Nanobody variants against a DUF86 domain-containing protein

Target, a bacterial DUF86 domain-containing protein: MLAPRDLQYLLDILISAKLALNYVSRSSWSSFVEDVQLQDSVIRRLEVIGEAERRLSERTRVSLSRIPFIMMRNRIIHEYDKIVLEVVWDTVQQDLPTLVESLEKVLPAQEPEEQSYY

Starting nanobody, numbered sequentially along the chain: QLQLVESGGGLVQAGGSLRLSCTASGRPELQGWFRQGPGKEREFVALILVPPGDTYYADSVKGRFTISRDNAKNTLYLQMNSLKSEDTAVYYCAAPDDDFLAIRDVKYWGKGTRVTVSS

All structures and effects on binding described here were computed, and none was tested by experiment.

1. D54P in the nanobody was predicted to reduce binding relative to the starting design. D54 had formed a salt bridge with target K18. Proline removed the charge and constrained the backbone, and either could have mattered, but the mutant could not be placed reliably on the target. D54 stayed.

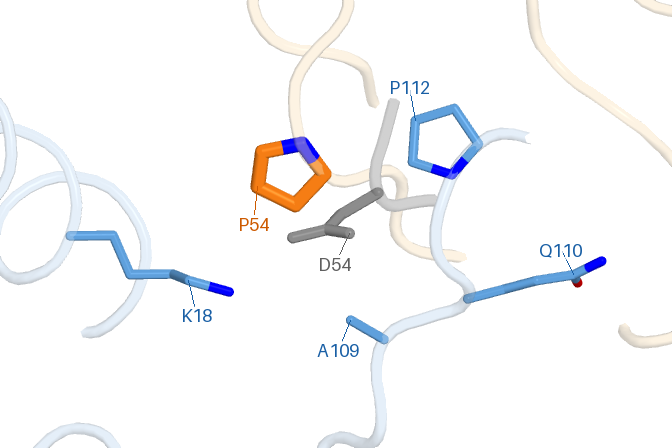
D54P near target K18, A109, Q110 and P112, with the old side chain in gray, the new one in orange and target residues in blue. The close-ups each come from a single predicted structure, whose polar contacts are dashed; the description keeps to bonds found in a majority of the models.

2. Computationally, the binder carrying F100G bound less well than the starting design. F100 had rested against target R44 and V48, with a backbone hydrogen bond to R45. Glycine gave no dependable complex, which suggested that the ring's packing helped seat this loop, and it was dropped.

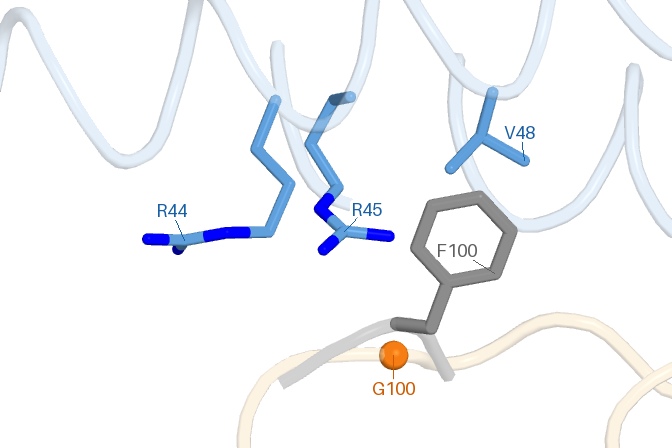
F100G beside target R44, R45 and V48.

3. The I103Y mutant was expected to bind less avidly than the starting design. I103 had packed against target Q8 and L11 while its backbone hydrogen-bonded to D12. Tyrosine may have been too bulky so close to the helix, though the model was too uncertain to show a clash. Isoleucine was retained.

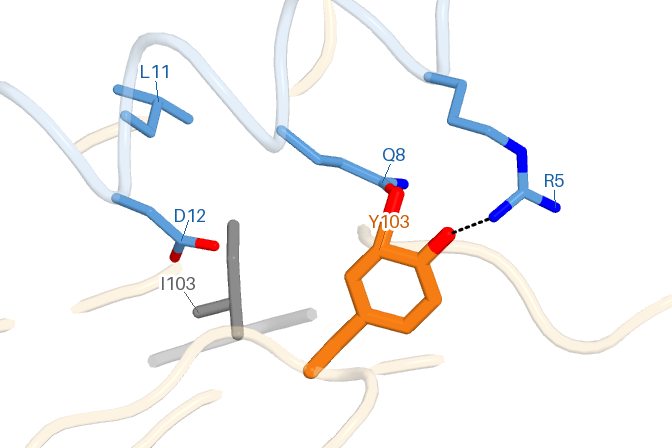
I103Y with target R5, Q8, L11 and D12.

4. L49F lowered the predicted binding, so the starting design remained the best design so far. L49 had lain against target I15, as had binder L30, L47 and Y56. The mutant's placement was unclear, but a rigid ring may have fitted this shared hydrophobic patch less easily than leucine.

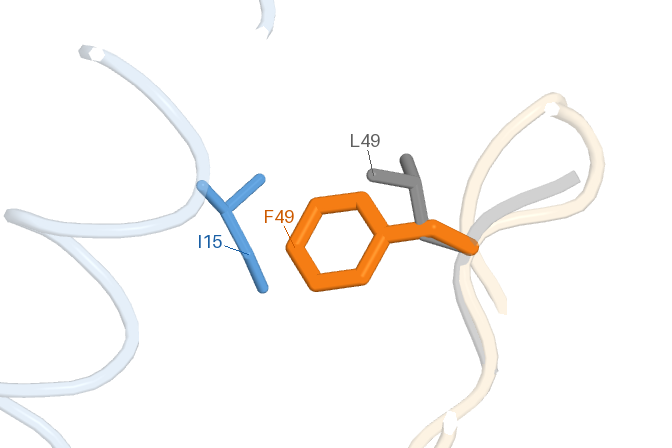
L49F, overlaid on the earlier design's pose, next to target I15.

5. In the calculations, the binder carrying G53S compared favorably with the starting design and became the best design so far. Neither glycine nor serine held a steady contact with the target. The nanobody shifted its position, but the contacts did not explain the gain.

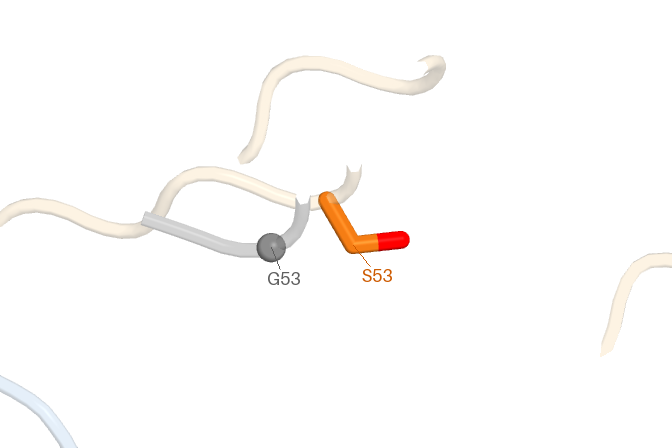
G53S, with no target residue near enough to be drawn.

6. The D105E mutant was predicted to bind about as well as the best design so far and was not carried forward. D105 had only grazed target R55, and glutamate found no lasting partner. The pose moved and binder R104 lost its packing against target R55, apparently at little cost.

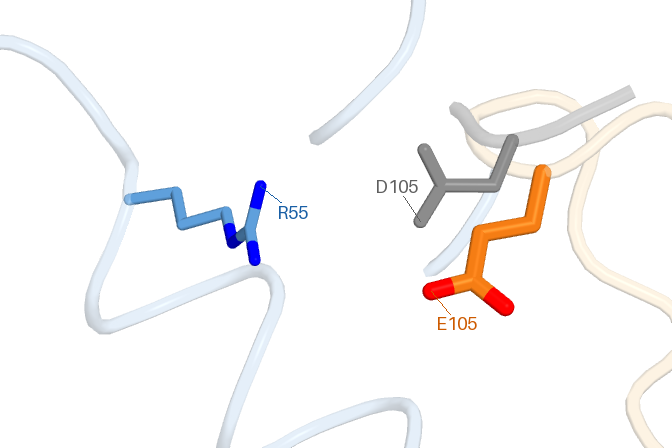
D105E near target R55.

7. L30V sharply reduced the modeled binding and was discarded. In the best design so far, L30 only brushed target I15, yet valine left the complex poorly defined. The shorter, beta-branched side chain may have disturbed the nanobody's own packing, since so light a contact hardly accounted for the loss.

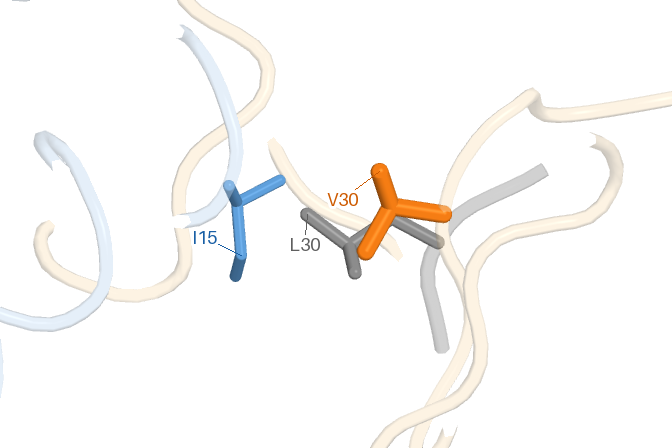
L30V beside target I15.

8. Computationally, the binder carrying I103N bound far less well than the best design so far and was set aside. A polar amide replaced the hydrocarbon that had covered target Q8 and L11, and no convincing arrangement emerged. Together with I103Y, this suggested a preference for a nonpolar side chain of moderate size.

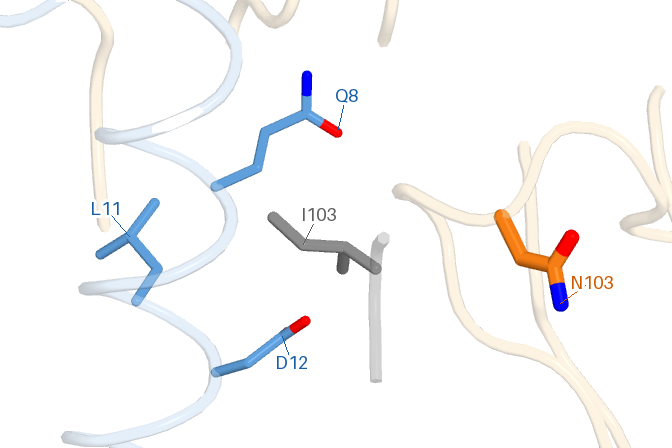
I103N, overlaid on the earlier design's pose, with target Q8, L11 and D12.

9. The P52L mutant was expected to bind more avidly than the best design so far, and the mutation joined G53S. Proline had made no persistent contact, whereas leucine reached target K18 and N22, a helical turn apart. That packing probably supplied the gain, even though binder R104 lost its contact with target R55.

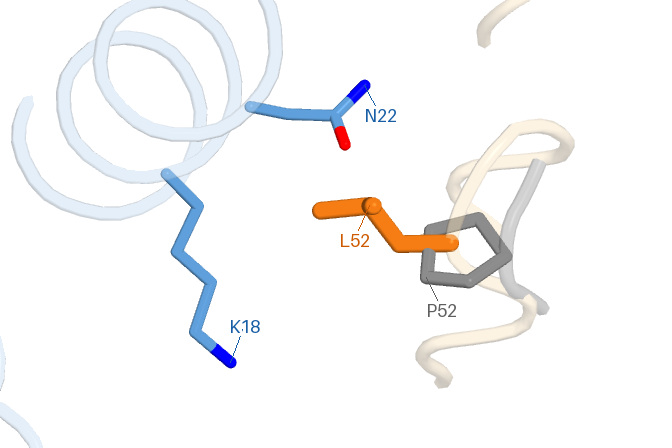
P52L with target K18 and N22.

10. F100W boosted the predicted binding and was added to P52L/G53S. Tryptophan kept the packing against target R44 and V48 and the backbone hydrogen bond to R45, and extended to E47 and E51. The indole's broader coverage of this helix was a plausible cause, as was a new salt bridge from binder D99 to target R44. Meanwhile, binder R104 gave up its salt bridge to target D12, its hydrogen bond to the V48 backbone and its packing against E51, settling against target Q8 and near the positively charged R5.

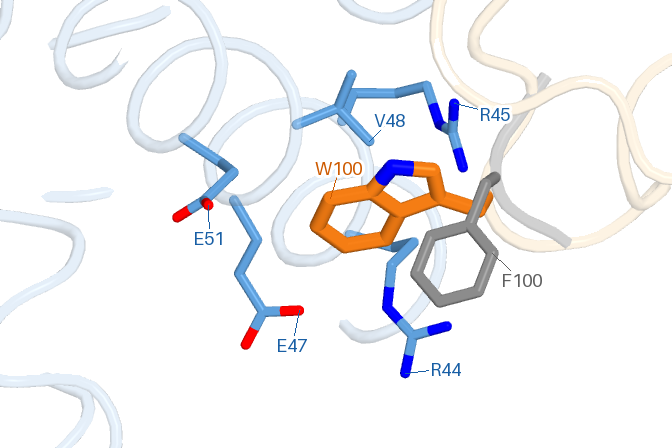
F100W among target R44, R45, E47, V48 and E51.

11. As modeled, the binder carrying W100G compared very unfavorably with the best design so far. Glycine scarcely reached target R44 and R45, and the salt bridge from binder D99 disappeared, as did the packing of binder A102 against target D12. New contacts, including a hydrogen bond from binder E29 to target Y23, did not compensate. A large ring again appeared to anchor the loop, and W100 stayed.

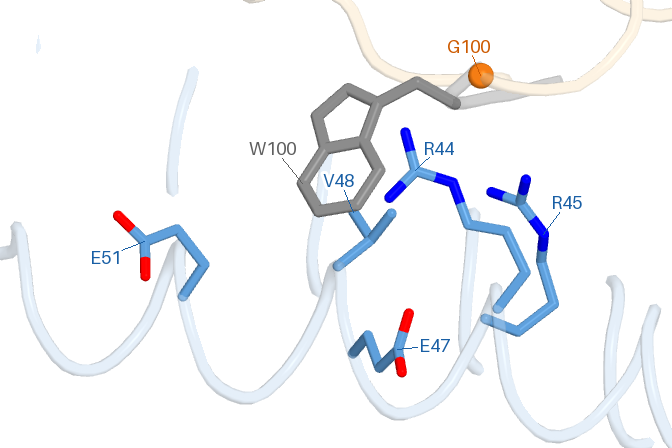
W100G with target R44, R45, E47, V48 and E51.

12. The L52Q mutant was predicted to bind far less avidly than the best design so far and was rejected. Leucine had lain across target K18 and N22, while glutamine gave no trustworthy placement. Since glutamine had the length to reach them, leucine's nonpolar surface was probably what it lacked.

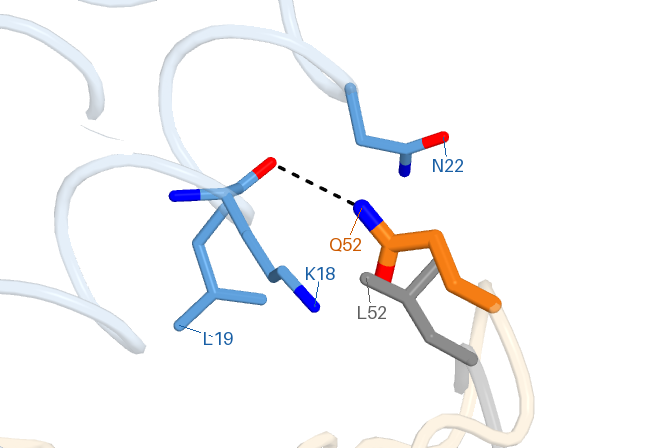
L52Q near target K18, L19 and N22.

13. A102L greatly weakened the computed binding. Leucine still touched target D12, as alanine had, but the nanobody shifted. Binder F44 and L47 came away from target L7 and I15, respectively, and binder D99 lost its backbone hydrogen bond to target R45. Despite new contacts with target Y23 and K18, the extra bulk seemed to unseat the interface, so alanine was kept.

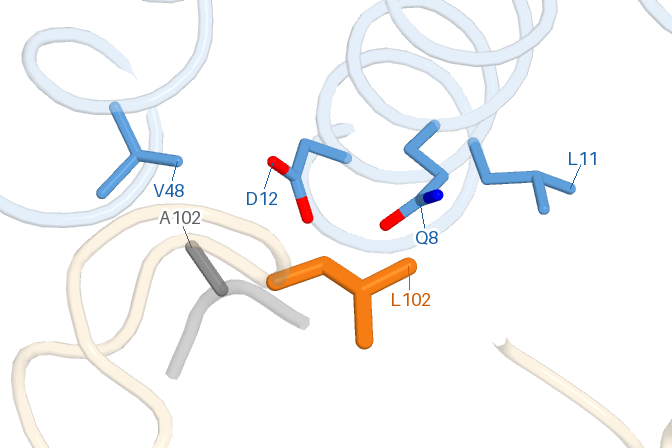
A102L with target Q8, L11, D12 and V48.

14. Computationally, the binder carrying L101W bound much less well than the best design so far and went no further. Leucine had leaned on target R45, and tryptophan added I15 and L19. However, the pose changed, binder D99 and W100 lost their backbone hydrogen bonds to target R45, and binder A102 left target D12. The added packing apparently came at the expense of the loop's fit.

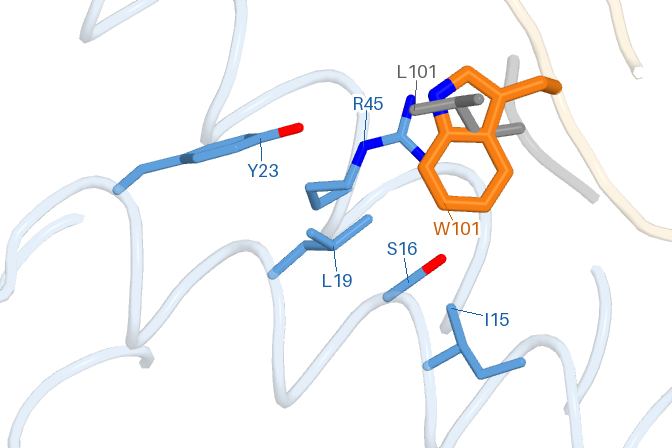
L101W among target I15, S16, L19, Y23 and R45.

15. The L52V mutant was expected to bind much less avidly than the best design so far, and L52 remained. Where leucine had packed against target K18 and N22, valine only skimmed N22, and binder D54 ended up near the like charge of target E104. Hydrophobicity without sufficient reach did not seem to be enough.

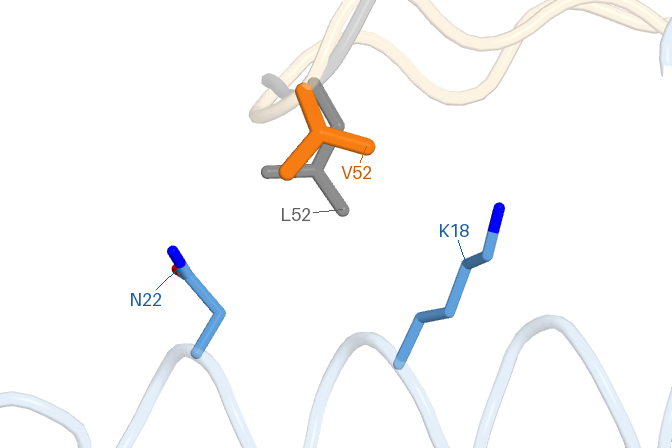
L52V beside target K18 and N22.

16. R104S improved the predicted binding and was added to P52L/G53S/F100W. Arginine had packed against target R5, Q8 and Y9, bringing its positive charge close to that of R5. Serine kept the contacts with Q8 and Y9 and the backbone hydrogen bond to target D12, and its hydroxyl also bonded to D12. Relief of repulsion and the new bond may both have contributed.

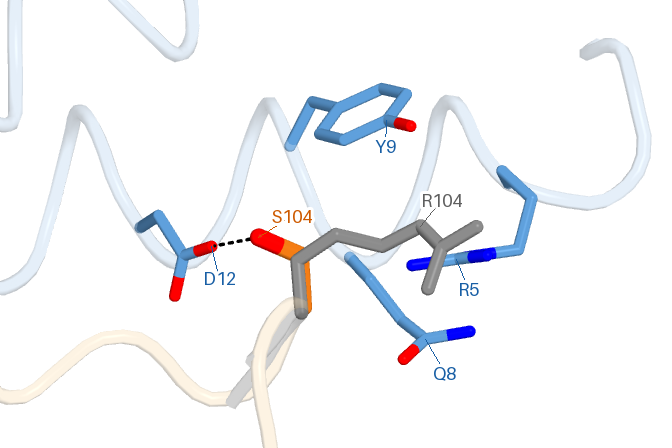
R104S with target R5, Q8, Y9 and D12.

17. In the calculations, the binder carrying S53G bound comparably to the best design so far, so serine stayed. Neither residue engaged the target consistently. Serine's earlier advantage was not evident in this background, and the contacts offered no reason why.

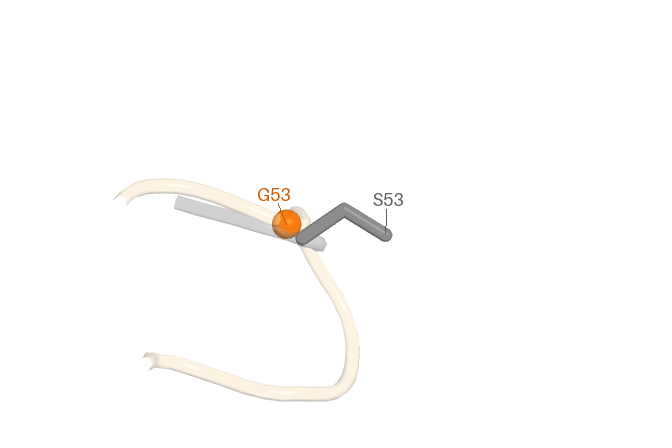
S53G, with no target residue close enough to be shown.

The best design overall, P52L/G53S/F100W/R104S, had a confidently modeled interface and was predicted to bind far better than the starting nanobody: QLQLVESGGGLVQAGGSLRLSCTASGRPELQGWFRQGPGKEREFVALILVPLSDTYYADSVKGRFTISRDNAKNTLYLQMNSLKSEDTAVYYCAAPDDDWLAISDVKYWGKGTRVTVSS

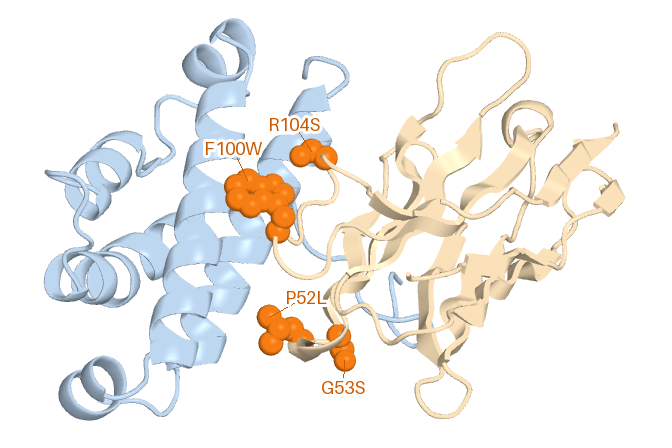
The whole final complex, with the target in pale blue, the binder in pale orange and side chains that differ from the start as orange spheres.

Along the target helix running from L7 to N22, the predictions favored hydrophobic cover. Binder L30, L47 and L49 gathered around target I15, binder F44 and Y56 covered target L11, and binder I103 lay against target Q8. Binder position 52 did best with leucine's combination of reach and nonpolar surface. Polar partners completed this face, with binder D54 paired to target K18 and a small, neutral hydrogen-bond donor at binder position 104 meeting target D12. On the helix bearing target R44 to E51, the models favored a large aromatic at binder position 100, tryptophan over phenylalanine, supported by binder D99's salt bridge to target R44 and backbone hydrogen bonds to R45.

In the binder, the predictions disfavored extra bulk at 49, 101, 102 and 103, shorter side chains at 30, 52 and 100, polar amides at 52 and 103, proline at 54, and a positive charge at 104 when it sat beside target R5. Larger residues scored as gains where they reached new target surface while leaving the loop from binder D99 to position 104 seated.